# Side-chain swaps in a minibinder against a hemerythrin-like protein

The surface covered by this binder is a stretch of neighboring helices on a hemerythrin-like domain-containing protein from Alphaproteobacteria. Like many helical surfaces, it mixes nonpolar side chains with polar and charged ones. The binder is a helical miniprotein of 63 residues.

Target sequence: MKAIDIIRDEHRALAAVLRAMEFTVAGVRAGRFAPDFRLFAMLVDYIVRVPEESHHPKEDEVLFPLVRAACPEVEPILDELEAQHQAGEAHIQELGMALIHWQAVGDPGFARFAAVVGRYLSFEWAHIELEESRLLPLLEARLAPAARAAVDAAFAANADPWRGRDGEFDALFSAIVAATPAPMGLGGPAGRG

Starting binder sequence: DYLELFREFLKLAREDKLDPFEFQKIYFYLVSTITDEDIEKIKEEFDEFDPEEKKFLRILLNI

Predicted structure:
Amino acid sequence: MKAIDIIRDEHRALAAVLRAMEFTVAGVRAGRFAPDFRLFAMLVDYIVRVPEESHHPKEDEVLFPLVRAACPEVEPILDELEAQHQAGEAHIQELGMALIHWQAVGDPGFARFAAVVGRYLSFEWAHIELEESRLLPLLEARLAPAARAAVDAAFAANADPWRGRDGEFDALFSAIVAATPAPMGLGGPAGRG
Amino acid sequence: DYLELFREFLKLAREDKLDPFEFQKIYFYLVSTITDEDIEKIKEEFDEFDPEEKKFLRILLNI
Repeated sequence: MKAIDIIRDEHRALAAVLRAMEFTVAGVRAGRFAPDFRLFAMLVDYIVRVPEESHHPKEDEVLFPLVRAACPEVEPILDELEAQHQAGEAHIQELGMALIHWQAVGDPGFARFAAVVGRYLSFEWAHIELEESRLLPLLEARLAPAARAAVDAAFAANADPWRGRDGEFDALFSAIVAATPAPMGLGGPAGRG
Repeated sequence: DYLELFREFLKLAREDKLDPFEFQKIYFYLVSTITDEDIEKIKEEFDEFDPEEKKFLRILLNI
């Protein structure tokens, strides 16, 4: 299914950003490099906007309604995923405020930011795991051919409305990779005071 | 012009026209899209910013 390939591609991109966030926080904690607040802002911007503006709309508005109708056995999984989408809003708000606070107060703010990142990463990894290990394999195994075609047709019908926004997020992803220190990204060491 | 967008954001924030979630989304969008050319322009015009804008820019842009 082309729709599932799109969802998996978005999970891979988000997972890469989550790894870059984890790597960057760990590097600052260990003193391997100084905080790069522009990089952290790009990481948080991606994490705050991509789920809400790109990824979850494809799921909540198109994929989930169609597969819920066609495959009633996925309903408990979809209920949990939708609840996690709503719960994620509070995590995202806390993450954004923790970064702003760290920038405002300096070094004393790092420990709170790192703790908030840790909680968000645990939440988001569990969310991606539920989709990748439970939902998507079940759809591939159980969704009837007519329902698969209907989902793919619905994704194709929405491709133009999504393309501009997805293109913006692809550019942000590339900027994150360019700015993240090696080996996680392509960036050099932060040598500024 | 990036600077015009940035000043408009600050104006809306001061006028309390952005809820906290809107503020964060726009703030992080502006910071994540700033170019090296924009940073140099801000540095050239730095003295024209008001004291609160200057404090914010020093922290955010490490200048």

All structures and outcomes here are predictions from a structural model, plausible but unconfirmed by experiment. Each mutant is made from, and compared with, the best design so far, called the parent sequence. Swaps are always in the binder, and target residues are labeled as such.

## Q24→E + F28→Y + N62→D

The first mutant combines Q24→E and F28→Y in helix 2 with N62→D near the C terminus, and it is predicted to bind worse. The swaps add two negative charges and a ring hydroxyl. Neither this mutant nor the starting binder can be placed reliably on the target, so no contact explains the loss. The starting binder remains the parent sequence.

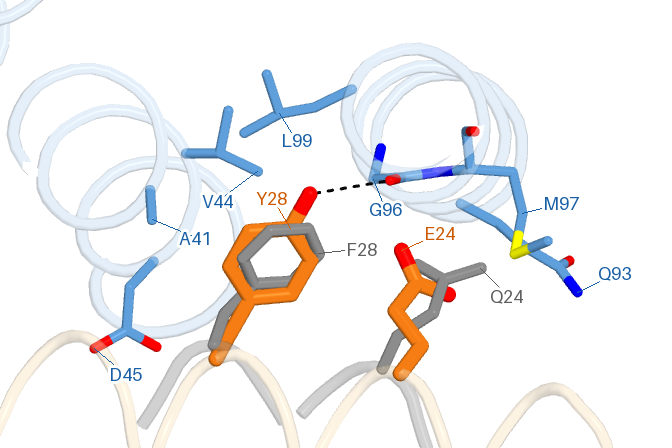
F28→Y and Q24→E near target A41, V44, D45, Q93 and G96, with old side chains in gray, new ones in orange and target residues in blue. Only one of the repeated predictions is pictured each time, with dashes for its possible hydrogen bonds; the discussion ignores those that don't recur across predictions.

## I34→E

The loop swap I34→E is disfavored by the calculation. It replaces a branched hydrocarbon with a carboxylate, but the binding geometry is again uncertain, and the cause of the loss stays open. The swap is dropped.

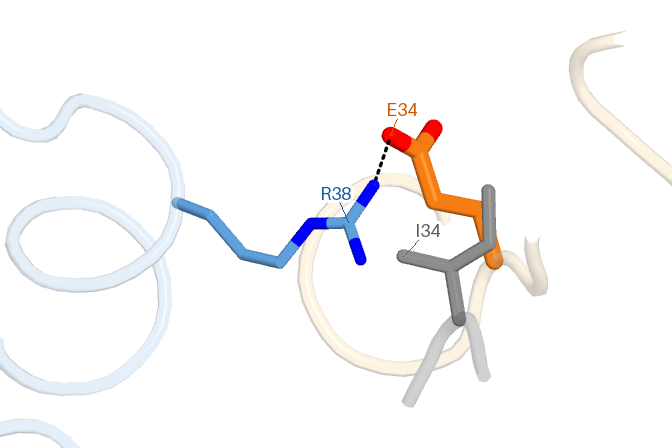
I34→E beside target R38.

## Q24→M + Y29→K + I34→V

With Q24→M and Y29→K in helix 2 and I34→V in the following loop, computed binding goes up. The binder now takes a well-defined position. M24 lies against target V48, I92, Q93 and G96, a largely nonpolar patch suited to a flexible, hydrophobic side chain. K29 forms a salt bridge with target E168 and rests against target R49, despite their shared positive charge. The backbone of V34 makes a hydrogen bond to target R38.

Any of these could contribute, and because the swaps arrive together, none can be credited alone. All three enter the parent sequence.

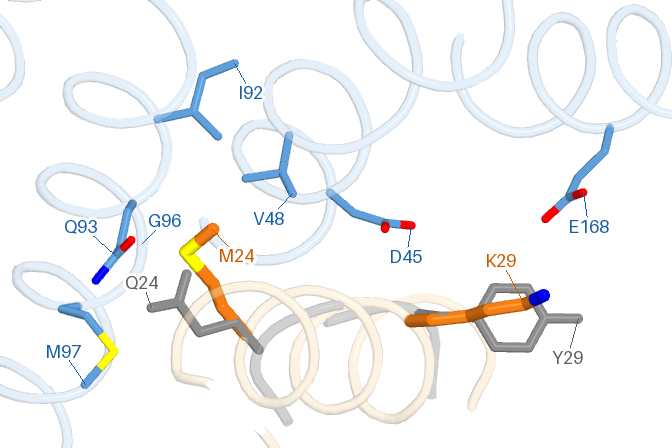
Q24→M and Y29→K with target V48, I92, Q93, G96 and E168.

## L60→M

In helix 4, L60→M brings a predicted gain. Leucine and methionine both only graze target Q103, so the contacts do not account for the difference. M60 is carried forward.

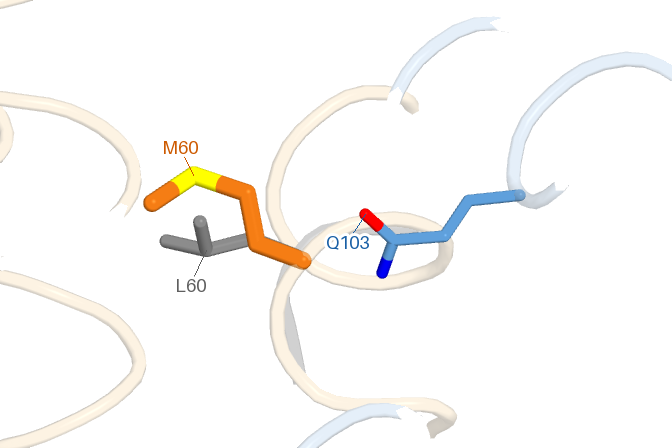
L60→M next to target Q103.

## S32→A

Computed binding is essentially unchanged by S32→A in helix 2. Serine sits against target M42 and D45 and makes a hydrogen bond to the latter, while alanine keeps the packing without the bond. A hydrogen bond may add little when it merely replaces bonds that both partners could make with water. The parent sequence keeps S32.

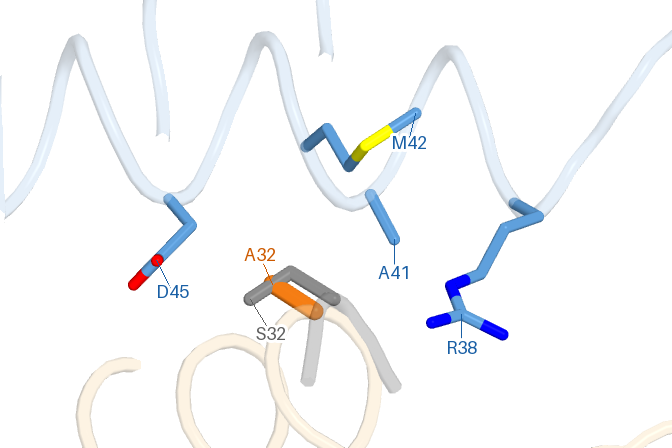
S32→A among target R38, A41, M42 and D45.

## N62→Q

The N62→Q mutant is expected to be a stronger binder. Asparagine in this terminal loop has no lasting contact with the target. Glutamine, one methylene longer, meets the ring of target F37 and makes a hydrogen bond to the backbone of target Q103, so added reach is a plausible explanation.

Helix 2 adjusts as well. F21, Y27 and S32 gain packing with target V48, Q103 and A41, respectively, while F21, M24 and K29 lose it with target E89, I92 and R49. Q62 joins the parent sequence.

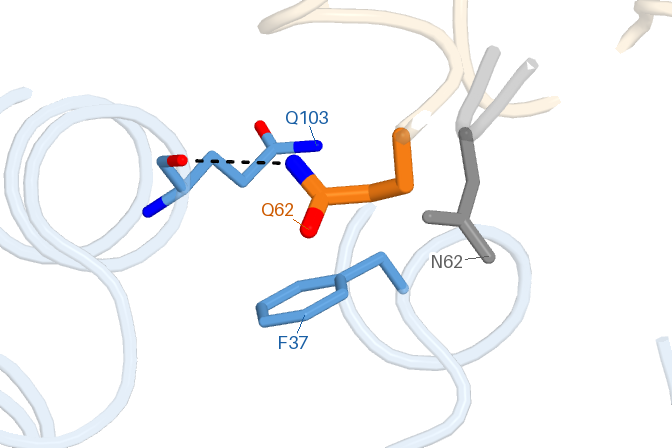
N62→Q with target F37 and Q103.

## F21→K

F21→K, early in helix 2, is predicted to bind about as well as the parent sequence. The phenylalanine ring lies against target V48, E52 and I92, whereas lysine forms salt bridges with target E52 and E89. This part of the surface offers both nonpolar and acidic partners, and one kind of interaction appears to compensate for the other. F21 is retained.

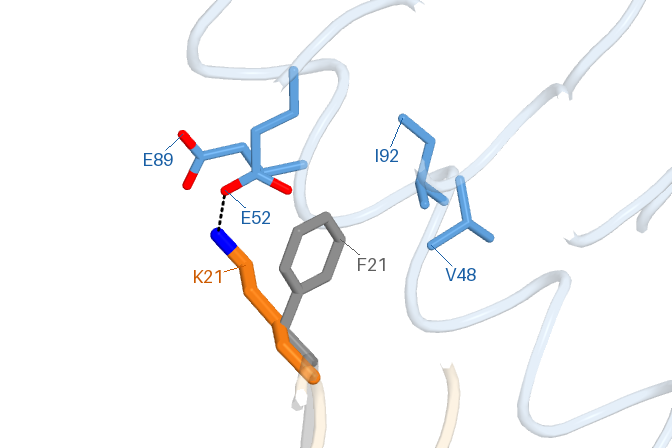
F21→K facing target V48, E52, E89 and I92.

## V31→E

The helix 2 swap V31→E produces a large predicted loss. Valine rests on the small side chain of target A41, and with glutamate the binder no longer has a dependable placement. A likely reason is that a carboxylate pressed against alanine must shed water and receives no polar partner in return. V31 stays.

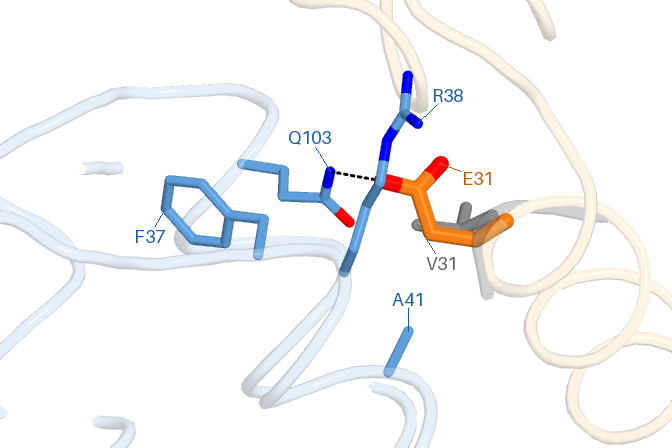
V31→E near target F37, R38, A41 and Q103.

## K25→A + Y27→Q + I59→Y

Combining K25→A and Y27→Q in helix 2 with I59→Y in helix 4 is strongly disfavored by the calculation. In the parent sequence, K25 lies along target V48 and R49 and forms salt bridges with target E52 and E53. Y27 touches target I100 and Q103, I59 touches target Q103 and A104, and both make hydrogen bonds to that glutamine.

The mutant has no reliable binding geometry. Lost charge pairing, lost aromatic packing or crowding by the new tyrosine could each be responsible, and the three cannot be separated here. None of the swaps is kept.

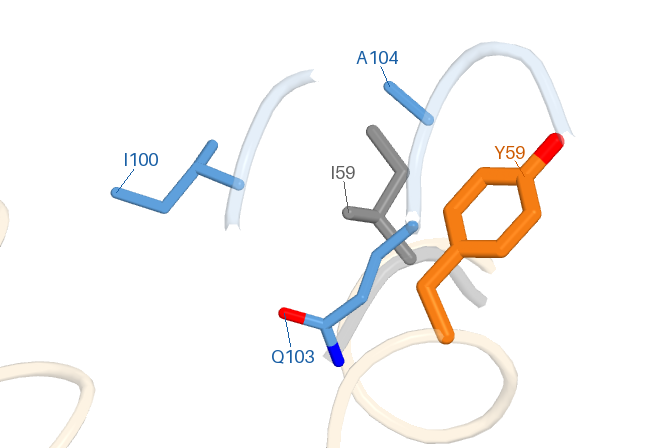
I59→Y alongside target I100, Q103 and A104.

## V34→K

Computed binding goes down with V34→K. Valine packs against target R38, but lysine hardly reaches it, and several helix 2 contacts rearrange. Repulsion from the arginine may contribute. However, glutamate at this position is also disfavored in the starting binder, so a preference for an uncharged, nonpolar side chain fits both results better. The parent sequence keeps V34.

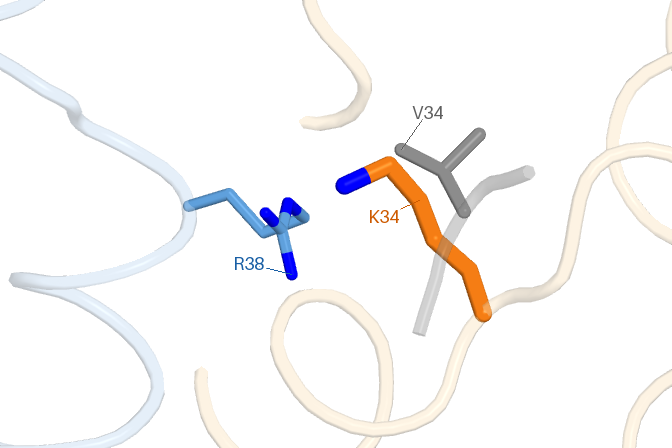
V34→K beside target R38.

## F28→I

F28→I, in the middle of helix 2, is favored by the calculation. Phenylalanine contacts target A41, V44, D45, G96, L99 and I100, and the smaller isoleucine keeps target A41, V44, D45 and L99. Nearby, F21, M24 and K29 pick up target E89, I100 and R49, respectively. In exchange, F21 leaves target V48, M24 leaves target Q93, and K25 loses its salt bridge with target E53.

A side chain can thus touch less of the target and still improve predicted binding, perhaps because a compact shape lets the whole helix settle more comfortably. I28 becomes part of the parent sequence.

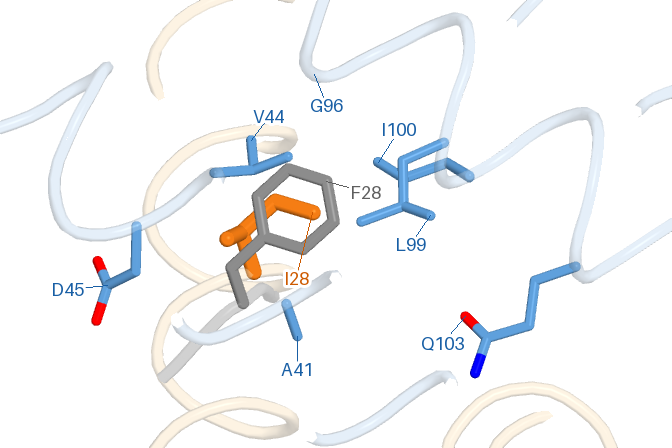
F28→I surrounded by target A41, V44, D45, G96, L99 and I100.

## V31→D

The V31→D mutant is predicted to bind far worse. Valine now contacts both R38 and A41 of the target, and aspartate leaves the binder without a settled position. Acids of two different lengths give the same result, which suggests that the trouble is charge at a close nonpolar contact, even with an arginine nearby. The swap is discarded.

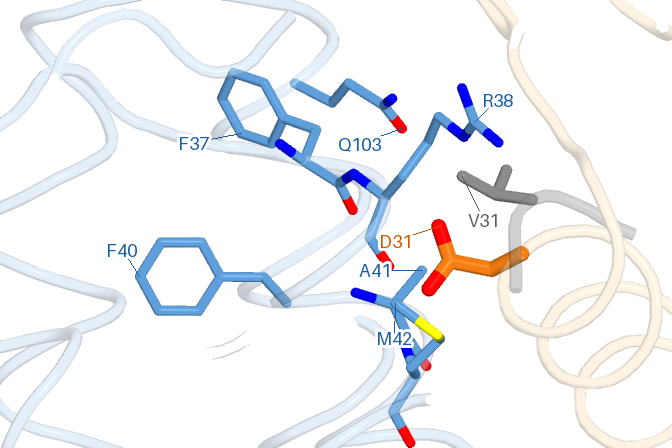
V31→D, laid onto the pose of the parent sequence, near target F37, R38, A41 and M42.

## E8→K

Reversing a charge in helix 1 with E8→K makes no appreciable difference to computed binding. Neither side chain has a persistent contact with the target, which fits a position outside the interface. E8 remains.

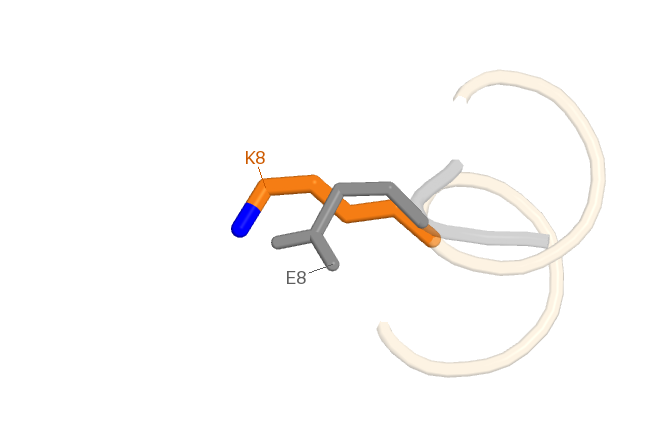
E8→K, with no target residue close enough to be drawn.

## I28→L

With I28→L, the design is expected to be a weaker binder. Isoleucine touches target A41, V44, D45 and L99, and of these leucine keeps only V44. K29, S32 and I39 also lose packing with target R49, D45 and R38, although M24, K25 and Y27 gain contacts.

The two side chains are isomers, so shape is the likely cause. Isoleucine branches at the β carbon, next to the backbone, and may fill this site better than leucine or phenylalanine, which both branch one carbon farther out. I28 is retained.

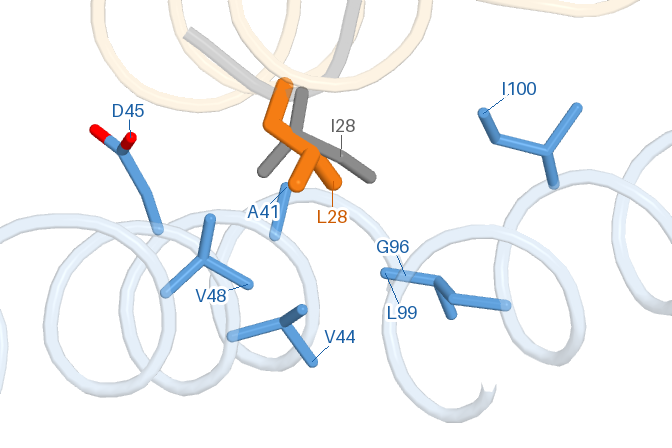
I28→L among target A41, V44, D45, V48 and L99.

## I59→V

Shortening a helix 4 side chain by I59→V is neutral in the calculation. Valine preserves both the packing against target Q103 and A104 and the backbone hydrogen bond to that glutamine. The extra carbon of isoleucine seems dispensable, but without a gain the parent sequence keeps I59.

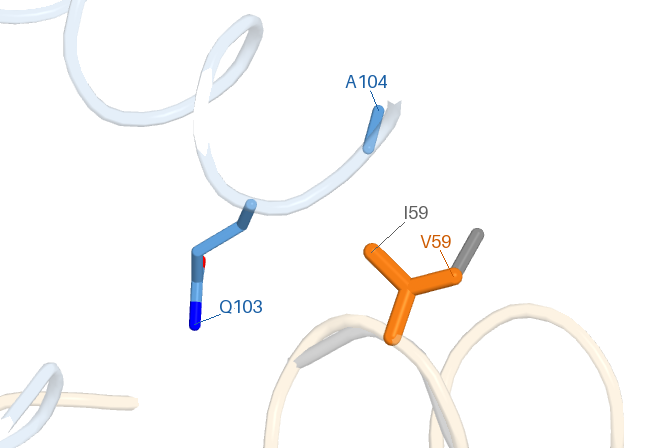
I59→V with target Q103 and A104.

## K29→R

After K29→R, predicted binding stays roughly level. Both side chains lie against the like-charged target R49, and the salt bridge moves from target E168 to target E53. One acidic partner apparently serves as well as the other. K29 stays.

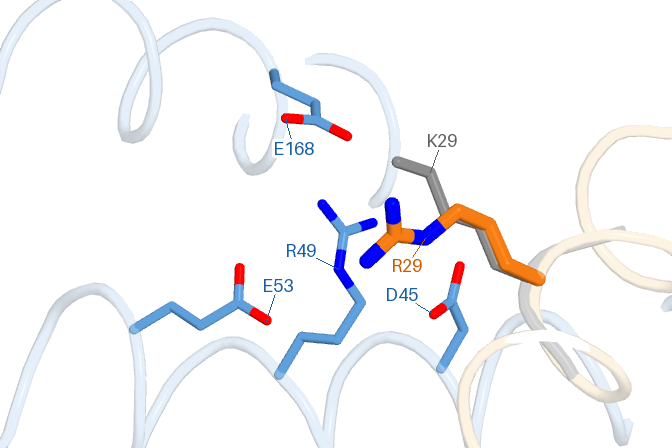
K29→R near target D45, R49, E53 and E168.

## T35→V

The loop swap T35→V yields neither a clear predicted gain nor a loss. It exchanges a hydroxyl for a methyl group, and since both residues only brush target R38, polarity here probably matters little. The swap is not adopted.

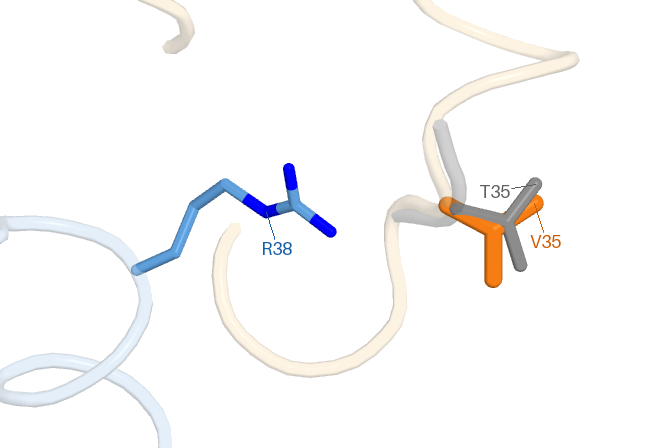
T35→V next to target R38.

## Y27→H

The Y27→H mutant is expected to bind much like the parent sequence. Histidine, like tyrosine, offers a flat ring with a polar group, and it keeps the packing against target I100 and the hydrogen bond to target Q103. Elsewhere, I59 loses its backbone hydrogen bond to that glutamine, while Q62 gains one to the glutamine's backbone. Y27 is kept.

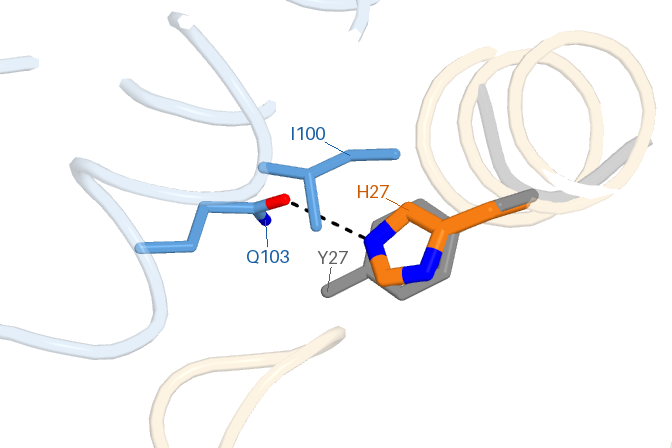
Y27→H facing target I100 and Q103.

## Q24→M + F28→I + Y29→K + I34→V + L60→M + N62→Q

The best design overall is the parent sequence established by F28→I, which carries these six swaps. It is predicted to bind far better than the starting binder, and its interface is modelled with confidence.

Final binder sequence: DYLELFREFLKLAREDKLDPFEFMKIYIKLVSTVTDEDIEKIKEEFDEFDPEEKKFLRIMLQI

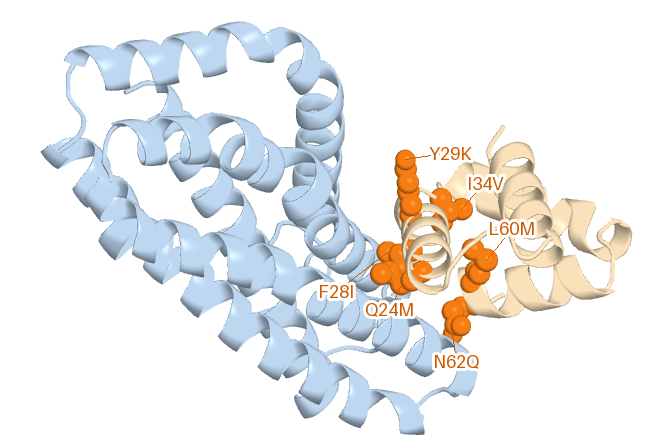
The whole final complex, with the target in pale blue, the binder in pale orange and side chains that differ from the start as orange spheres.

## What this target wants from a binder

The predictions favor a binder that lays the nonpolar face of helix 2 across the target's helices. Position 28 does best with isoleucine, ahead of phenylalanine and leucine, against target A41, V44, D45 and L99. Valine suits position 31 over target A41 and position 34 beside target R38. M24 covers target V48, G96, M97 and I100, although its contribution is never isolated.

Around this center, K25 and K29 pair with target E52 and E168, while D36 and I39 of helix 3 meet target R38 through a salt bridge and packing. Near the C terminus, I59 and M60 make backbone hydrogen bonds to target Q103. The calculation prefers methionine to leucine at position 60, and it prefers glutamine, which reaches target F37, to asparagine at position 62. There is latitude for lysine at position 21, histidine at 27, arginine at 29, alanine at 32 and valine at 59, each of which preserves the main contact or offers a substitute.

Among single swaps, the predictions weigh most heavily against an acid at position 31. They also disfavor the charged residues tried at position 34, leucine at position 28, the combination Q24→E + F28→Y + N62→D and, strongly, the combination K25→A + Y27→Q + I59→Y. Overall, they favor compact, well-fitted nonpolar side chains at the center of the interface, with charged groups at the edges where they can find partners.